Target, large ribosomal subunit protein uL10 from Calditrichota: MPTQKKIELVNEFAERFKSSKSIFLADFSGINVDKTTVLRRSFREANVHYCVVKNTLAKRSLDEAGIEGLNGMLKGMTAFAFSDEDAVAPIKVIKAFNRQQGKNDKVVVVKGCLFEGRVFDAEKADALSELPSREQLLAQLLGLLNAPMTNLVNVFAATGRKLVGTLESLKSQKSQ

Starting design, a 68-residue minibinder: SSKKKKLKKKLKKKFKKFLKKFKKVGFSKKELKEVEKAGKDMIDAALADKNFESAEDLLDRLDIINDN

Modelled complex:
């Protein structure tokens, strides 16, 4: 039977699983203490919460959070990297850490992730490191909407008003 | 087919490639429809330019974004 402290931990992690923009599951087997310390520092600097959770506790917390598709990845030494701000930060930190390892050194192996509400396997989770964040994608879109206005006042007068109207329509639709 | 038609086809193709990034990052169906509509309106607005300078600039910018 779970203790009161164990019940509180399950609830705490369940809330974290529900509120995070991204959660990456990683195998850190064979990473020595000195390198683990470096990795933890890198996560902290990127505002990523990194912790090791016993697989039985993680399974209960995922079940409580109603998250399916990650339980099969809870084998062996599993660490969790949570991000509330930049959804791609965890995978970018892991990839940067692995790039600093020698050919014979052990690396952190990504098992999968929950990314903006969607479950990804190891291969797809790794590929997310190549994508810009949601905010960067929206900024790129807004930059495109302003492109026709970059050079001349005359072009701005006609084309710019139409594009501004499109932007205002997009903002209005998001409030609904 | 006219220059306008060729540019529109190119712009639609490249914006669709950009839109795929939104799908991969997990934008909702409602959000994707809004982005797609904005892209459609943007392309139509860029093609309203008589000499297509705006449309060609947009094409170049989409190439840069898609290559990053």
């Amino acid at each position: 039977m779970p203790t009161q402290k164990k019940i509180e931990l399950v609830n705490e992690f369940a809330e974290r699983f529900k509120s995070s923009k991204s959660i990456f599951l990683a195998d850190f087997s064979g990473i020595n203490v000195d390198k683990t310390t470096v990795l933890r520092r890198s996560f902290r600097e990127a505002n990523v919460h990194y912790c090791v959770v016993k697989n039985t506790l993680a399974k209960r917390s995922l079940d409580e959070a109603g998250i399916e598709g990650l339980n099969g990845m809870l084998k062996g030494m599993t660490a969790f990297a949570f991000s509330d701000e930049d959804a791609v930060a965890p995978i970018k930190v892991i990839k940067a850490f692995n790039r600093q390892q020698g050919k014979n050194d052990k690396v952190v192996v990504v098992k999968g992730c929950l990314f903006e509400g969607r479950v990804f396997d190891a291969e797809k989770a790794d590929a997310l490191s190549e994508l810009p964040s949601r905010e960067q994608l929206l900024a790129q879109l807004l930059g495109l909407l302003n492109a026709p206005m970059t050079n001349l006042v005359n072009v701005f007068a006609a084309t710019g008003r139409k594009l501004v109207g499109t932007l205002e329509s997009l903002k209005s639709q998001k409030s609904q | 087919s006219s220059k306008k038609k060729k540019l529109k086809k190119k712009l639609k193709k490249k914006f669709k490639k950009f839109l795929k990034k939104f799908k991969k990052v997990g934008f909702s169906k409602k959000e994707l429809k809004e982005v797609e509509k904005a892209g459609k309106d943007m392309i139509d607005a860029a093609l309203a330019d008589k000499n297509f300078e705006s449309a060609e600039d947009l094409l170049d910018r989409l190439d840069i974004i898609n290559d990053n």

The site centred on a hydrophobic, largely helical stretch of the target made up of L137, L138, L141, L144 and L145, with L131 and R134 at one end. All three binder helices rested against it, as did F27 in the loop after helix 1, while binder E31 formed a salt bridge with target R134. Every structure and outcome here was computed, not measured in an assay.

The first mutant was K21L/S54N. Binder K21, in helix 1, lay against target L137, and S54, in helix 3, grazed target P148. The pair was predicted to bind more tightly and became the best design so far. L21 stayed on L137, N54 made no lasting contact, and the binder shifted, gaining a hydrogen bond from its G26 backbone to the target's K21. Leucine plausibly suited a hydrophobic neighbour better than lysine, but neither change was tried alone.

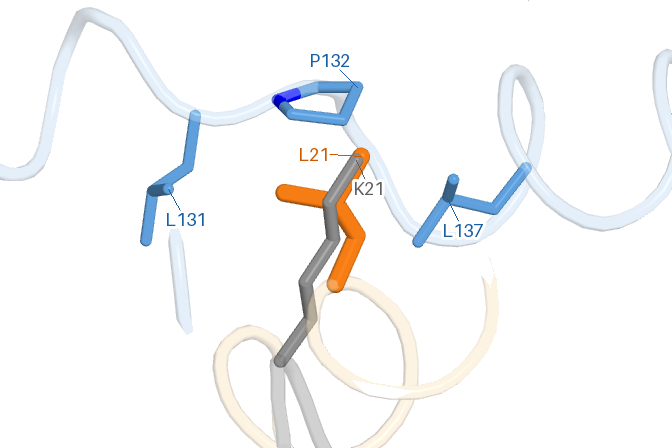
K21L near target L131, P132 and L137, with the old side chain gray, the new one orange and the target's residues blue. Each close-up shows one of several predicted models, with close polar atoms joined by dashes; only those that persist from model to model count as bonds in the text.

I65Y changed a helix 3 residue that touched target Q140 and L144. Predicted affinity was about level with the best design so far, and I65 was retained. Tyrosine met the same two residues, while binder F27 picked up target L137 and binder A38 picked up target L145. There seemed to be room for a ring, but no reward for it.

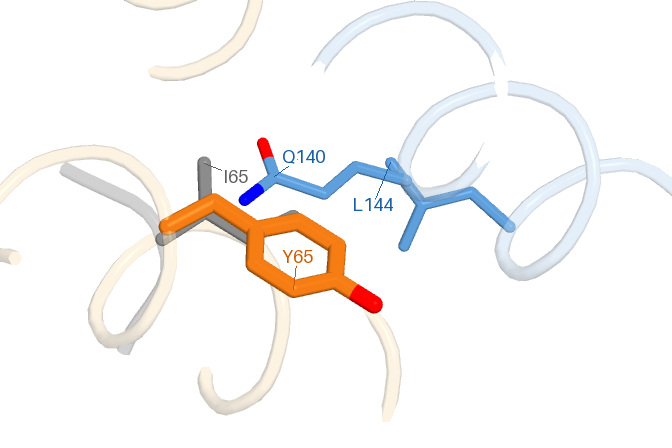
I65Y beside target Q140 and L144, with the old binder superimposed on the new pose.

Next came G26Q, at the loop glycine whose backbone bonded to target K21. This mutant was expected to be a weaker binder and was dropped. It could not be placed reliably on the target, so its contacts were unknown. The turn may have needed a backbone shape that glycine adopts more easily than other residues.

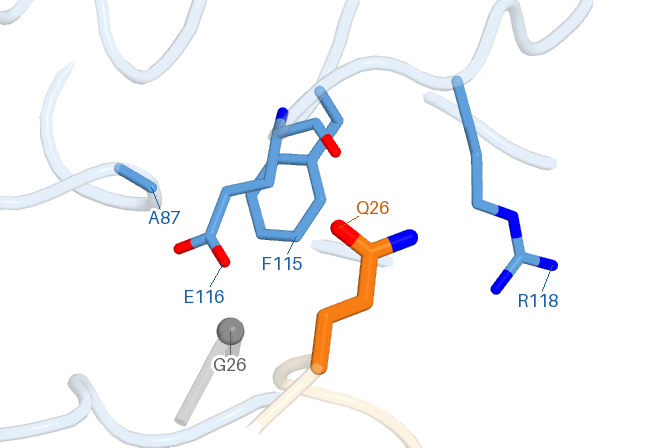
G26Q with target A87, F115, E116 and R118.

In helix 2, V35F enlarged a side chain that sat against target L141. The change was expected to leave affinity much as it was, so valine stayed. Phenylalanine kept L141 and also reached target L138 and L163. The wider contact did not explain the lack of a gain.

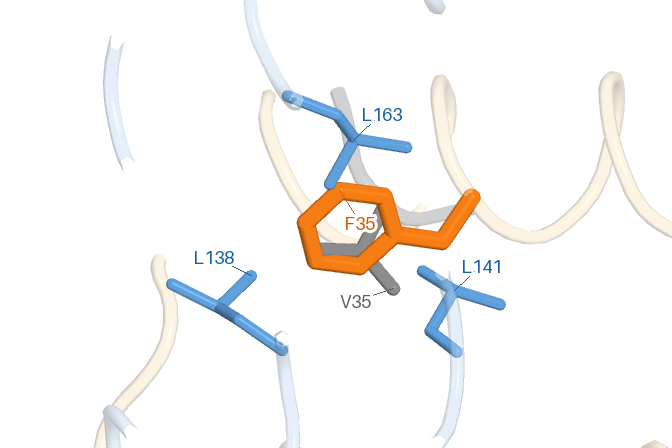
V35F among target L138, L141 and L163.

K23Y/L62Q combined changes in helices 1 and 3. K23 had no consistent partner on the target, and L62 only brushed target L144. The mutant was predicted to bind far more weakly and was discarded. No dependable bound structure emerged. A polar glutamine might have disturbed packing between the binder's helices, although the tyrosine could also have been responsible.

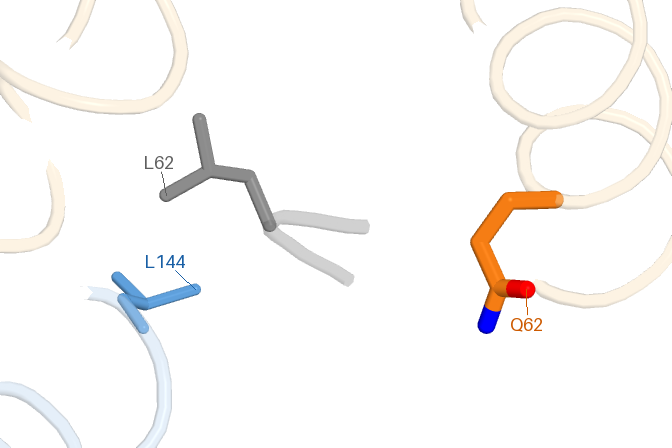
L62Q near target L144, with the mutant superimposed on the earlier design's pose.

R61K exchanged one positive residue for another where helix 3 leaned on target L144. Predicted binding hardly moved, and arginine was kept. Lysine still touched L144, presumably through its hydrocarbon stem. The bond from binder G26 to target K21 disappeared, which suggested that this bond was not essential in itself.

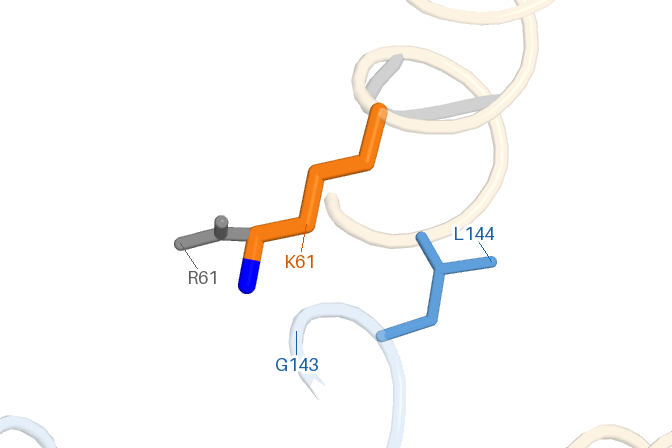
R61K beside target G143 and L144, with the old binder overlaid on the new pose.

F22M/G26K altered both the helix 1 ring that covered target L137 and L141 and the glycine bonded to target K21. Together the changes were expected to reduce affinity sharply, and neither was carried forward. The binder's position on the target became uncertain. Losing glycine may have strained the turn, as proposed for G26Q, and losing the ring may have added to the cost, but the effects could not be separated.

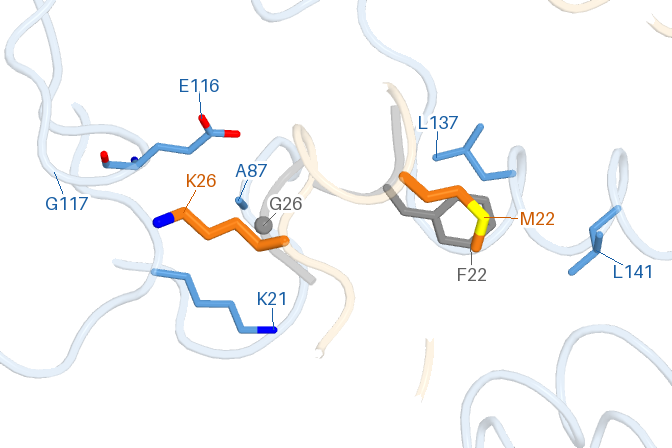
F22M/G26K with target K21, A87, E116, G117, L137 and L141.

F27D replaced the loop phenylalanine that rested on target R134 and L138. The result was expected to be a much weaker binder and was set aside. It had no trustworthy placement from which to read contacts. Aspartate probably gave up hydrophobic packing while bringing a negative charge near the target's acidic D84, E85 and D86.

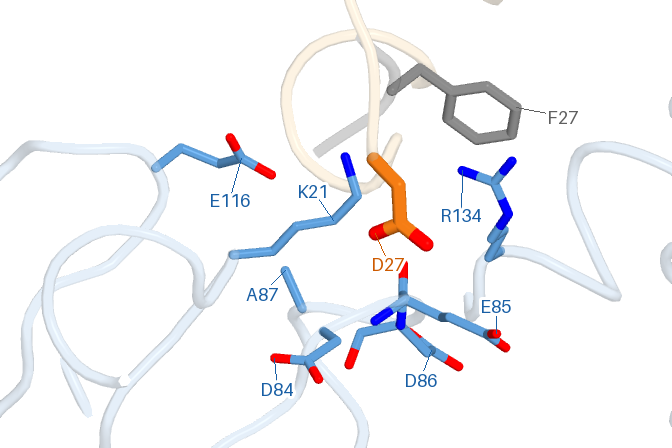
F27D with target K21, D84, E85, D86, A87, E116 and R134, the mutant overlaid on the earlier design's pose.

L21I returned to binder position 21, where leucine touched target L137. The two versions were predicted to bind about equally well, so leucine remained. Isoleucine held L137 and added target P132. Either branched hydrophobic side chain appeared adequate here.

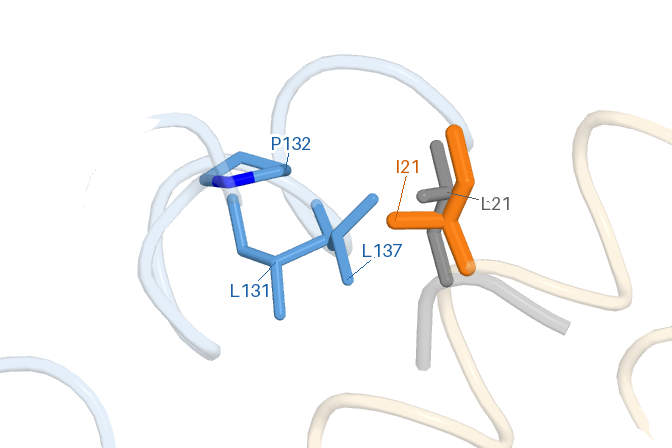
L21I near target L131, P132 and L137.

At the end of helix 1, V25W changed another residue in contact with target L137. It was predicted to bind more weakly than the best design so far and was not kept. Tryptophan spread over target A87, V88, S133, R134 and L137 and hydrogen-bonded to the backbone of target P132. Binder K24 gained a backbone bond to target R118, while G26 lost its bond to target K21. The bulky ring may have forced the neighbouring turn into a poorer fit despite the added contacts.

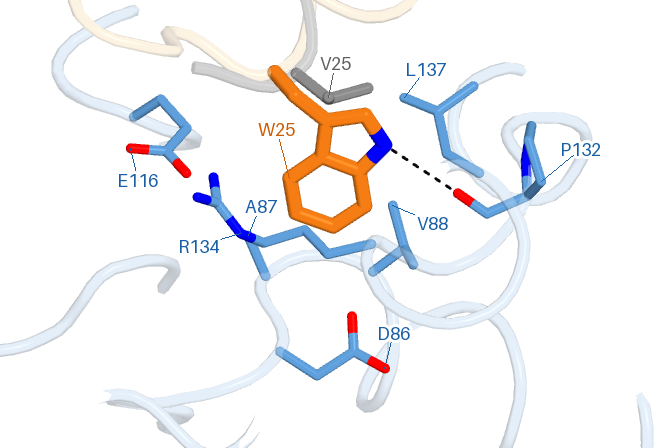
V25W with target D86, A87, V88, E116, P132, R134 and L137, the old binder superimposed on the new pose.

L58M concerned a helix 3 leucine that only just reached target L144. No real difference in affinity was predicted, and the change was left out. Methionine settled more fully on L144, binder F15 also reached that residue, and binder M42 gained target L141. These contacts may have added little on a patch that was already well covered.

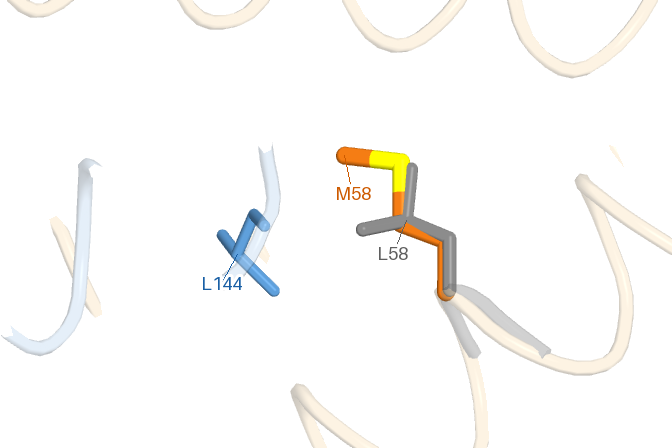
L58M beside target L144, with the old binder overlaid on the new pose.

K24R changed a helix 1 lysine that lay along target L131. It was expected to enhance affinity greatly, and the mutant became the best design so far. Arginine kept L131 and formed a salt bridge with target E116, while the backbones of binder V25 and target A87 gained a hydrogen bond. Since the charge was unchanged, the likely advantage was arginine's longer reach and its flat guanidinium group, which pairs well with a carboxylate.

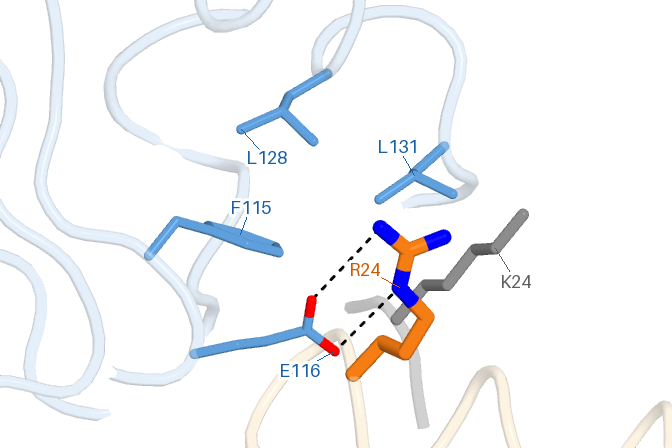
K24R with target F115, E116, L128 and L131.

D57K reversed the charge of a helix 3 residue that had no persistent contact with the target. This mutant was expected to be a stronger binder and took over as the best design so far. Lysine found no regular target partner either, so the contacts did not explain the gain. An effect on the binder's own helix or on longer-range electrostatics was possible.

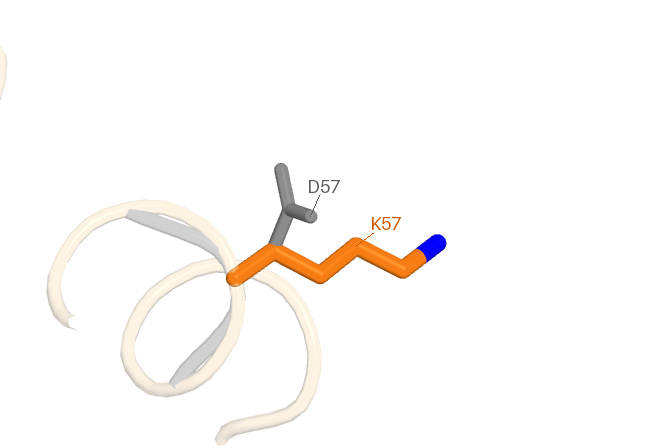
D57K, with the old binder superimposed on the new pose and no target residue near enough to draw.

M42Y replaced the helix 2 methionine that nestled against target L144 and L145. The change was expected to reduce affinity, and methionine stayed. Tyrosine touched target L145 and L152 and hydrogen-bonded to the backbone of L144. A flexible, nonpolar side chain probably fitted these leucines better than a rigid ring with a polar tip.

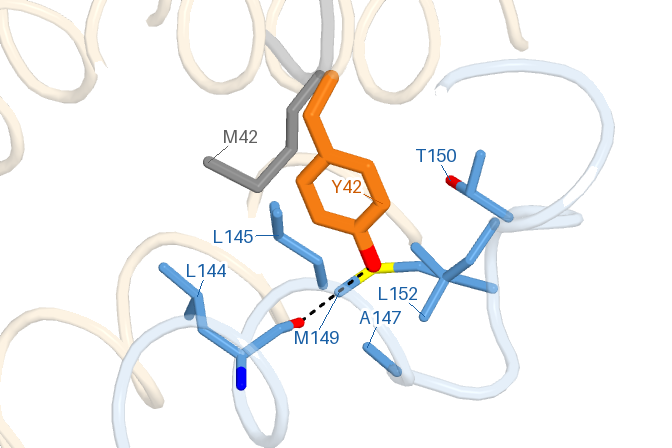
M42Y with target L144, L145, A147, M149, T150 and L152, the old binder overlaid on the new pose.

R24M/A38I changed the arginine that engaged target E116 and L131, along with a helix 2 alanine that skimmed target L145. The mutant was predicted to bind much more weakly and was rejected. M24 retained L131 but lost the salt bridge, while I38 reached target L141, L145 and L163. Given K24R, the missing salt bridge was a likely cause, though crowding by isoleucine could not be excluded.

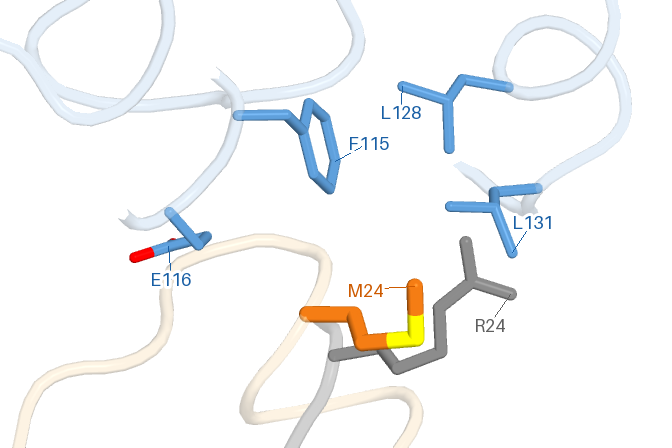
R24M with target F115, E116, L128 and L131.

The best design overall carried K21L/K24R/S54N/D57K. It was predicted to bind far more tightly than the starting design, and its interface was modelled with confidence.

Final sequence: SSKKKKLKKKLKKKFKKFLKLFKRVGFSKKELKEVEKAGKDMIDAALADKNFENAEKLLDRLDIINDN

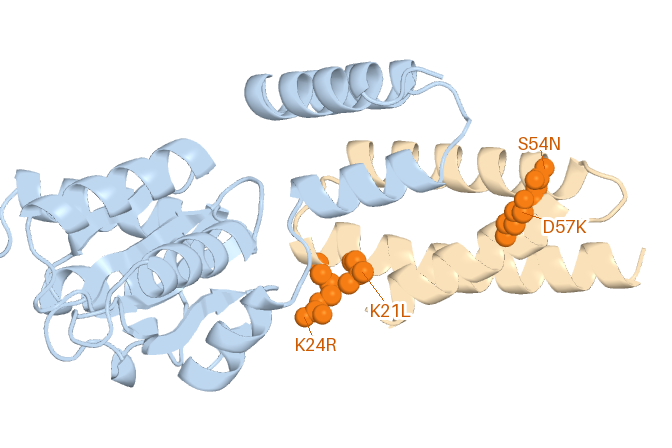
The whole final complex, with the target pale blue, the binder pale orange and the side chains that differ from the start as orange spheres.

The predictions favored a hydrophobic binder face over the target's leucines from L137 to L145, supplied by F15, F18, L21, F22, V25, F27, V35, M42 and I65. Within it, they preferred compact valine to tryptophan at 25, phenylalanine to aspartate at 27 and methionine to tyrosine at 42. Positions 21, 35, 58 and 65 accepted the other hydrophobic or aromatic residues tried, and 61 accepted lysine. At the edge, the favored design paired binder R24 with target E116 and binder E31 with target R134, with the arginine at 24 giving the clearest single gain. Glycine was preferred in the turn at 26, and lysine over aspartate at 57, away from direct contact. The changes to avoid were replacing that glycine, putting an acid at 27 and adding large rings at 25 or 42. Methionine at 22 or 24 and glutamine at 62 were also suspect, though each was seen only alongside another change. Extra contacts alone were no guarantee of tighter predicted binding.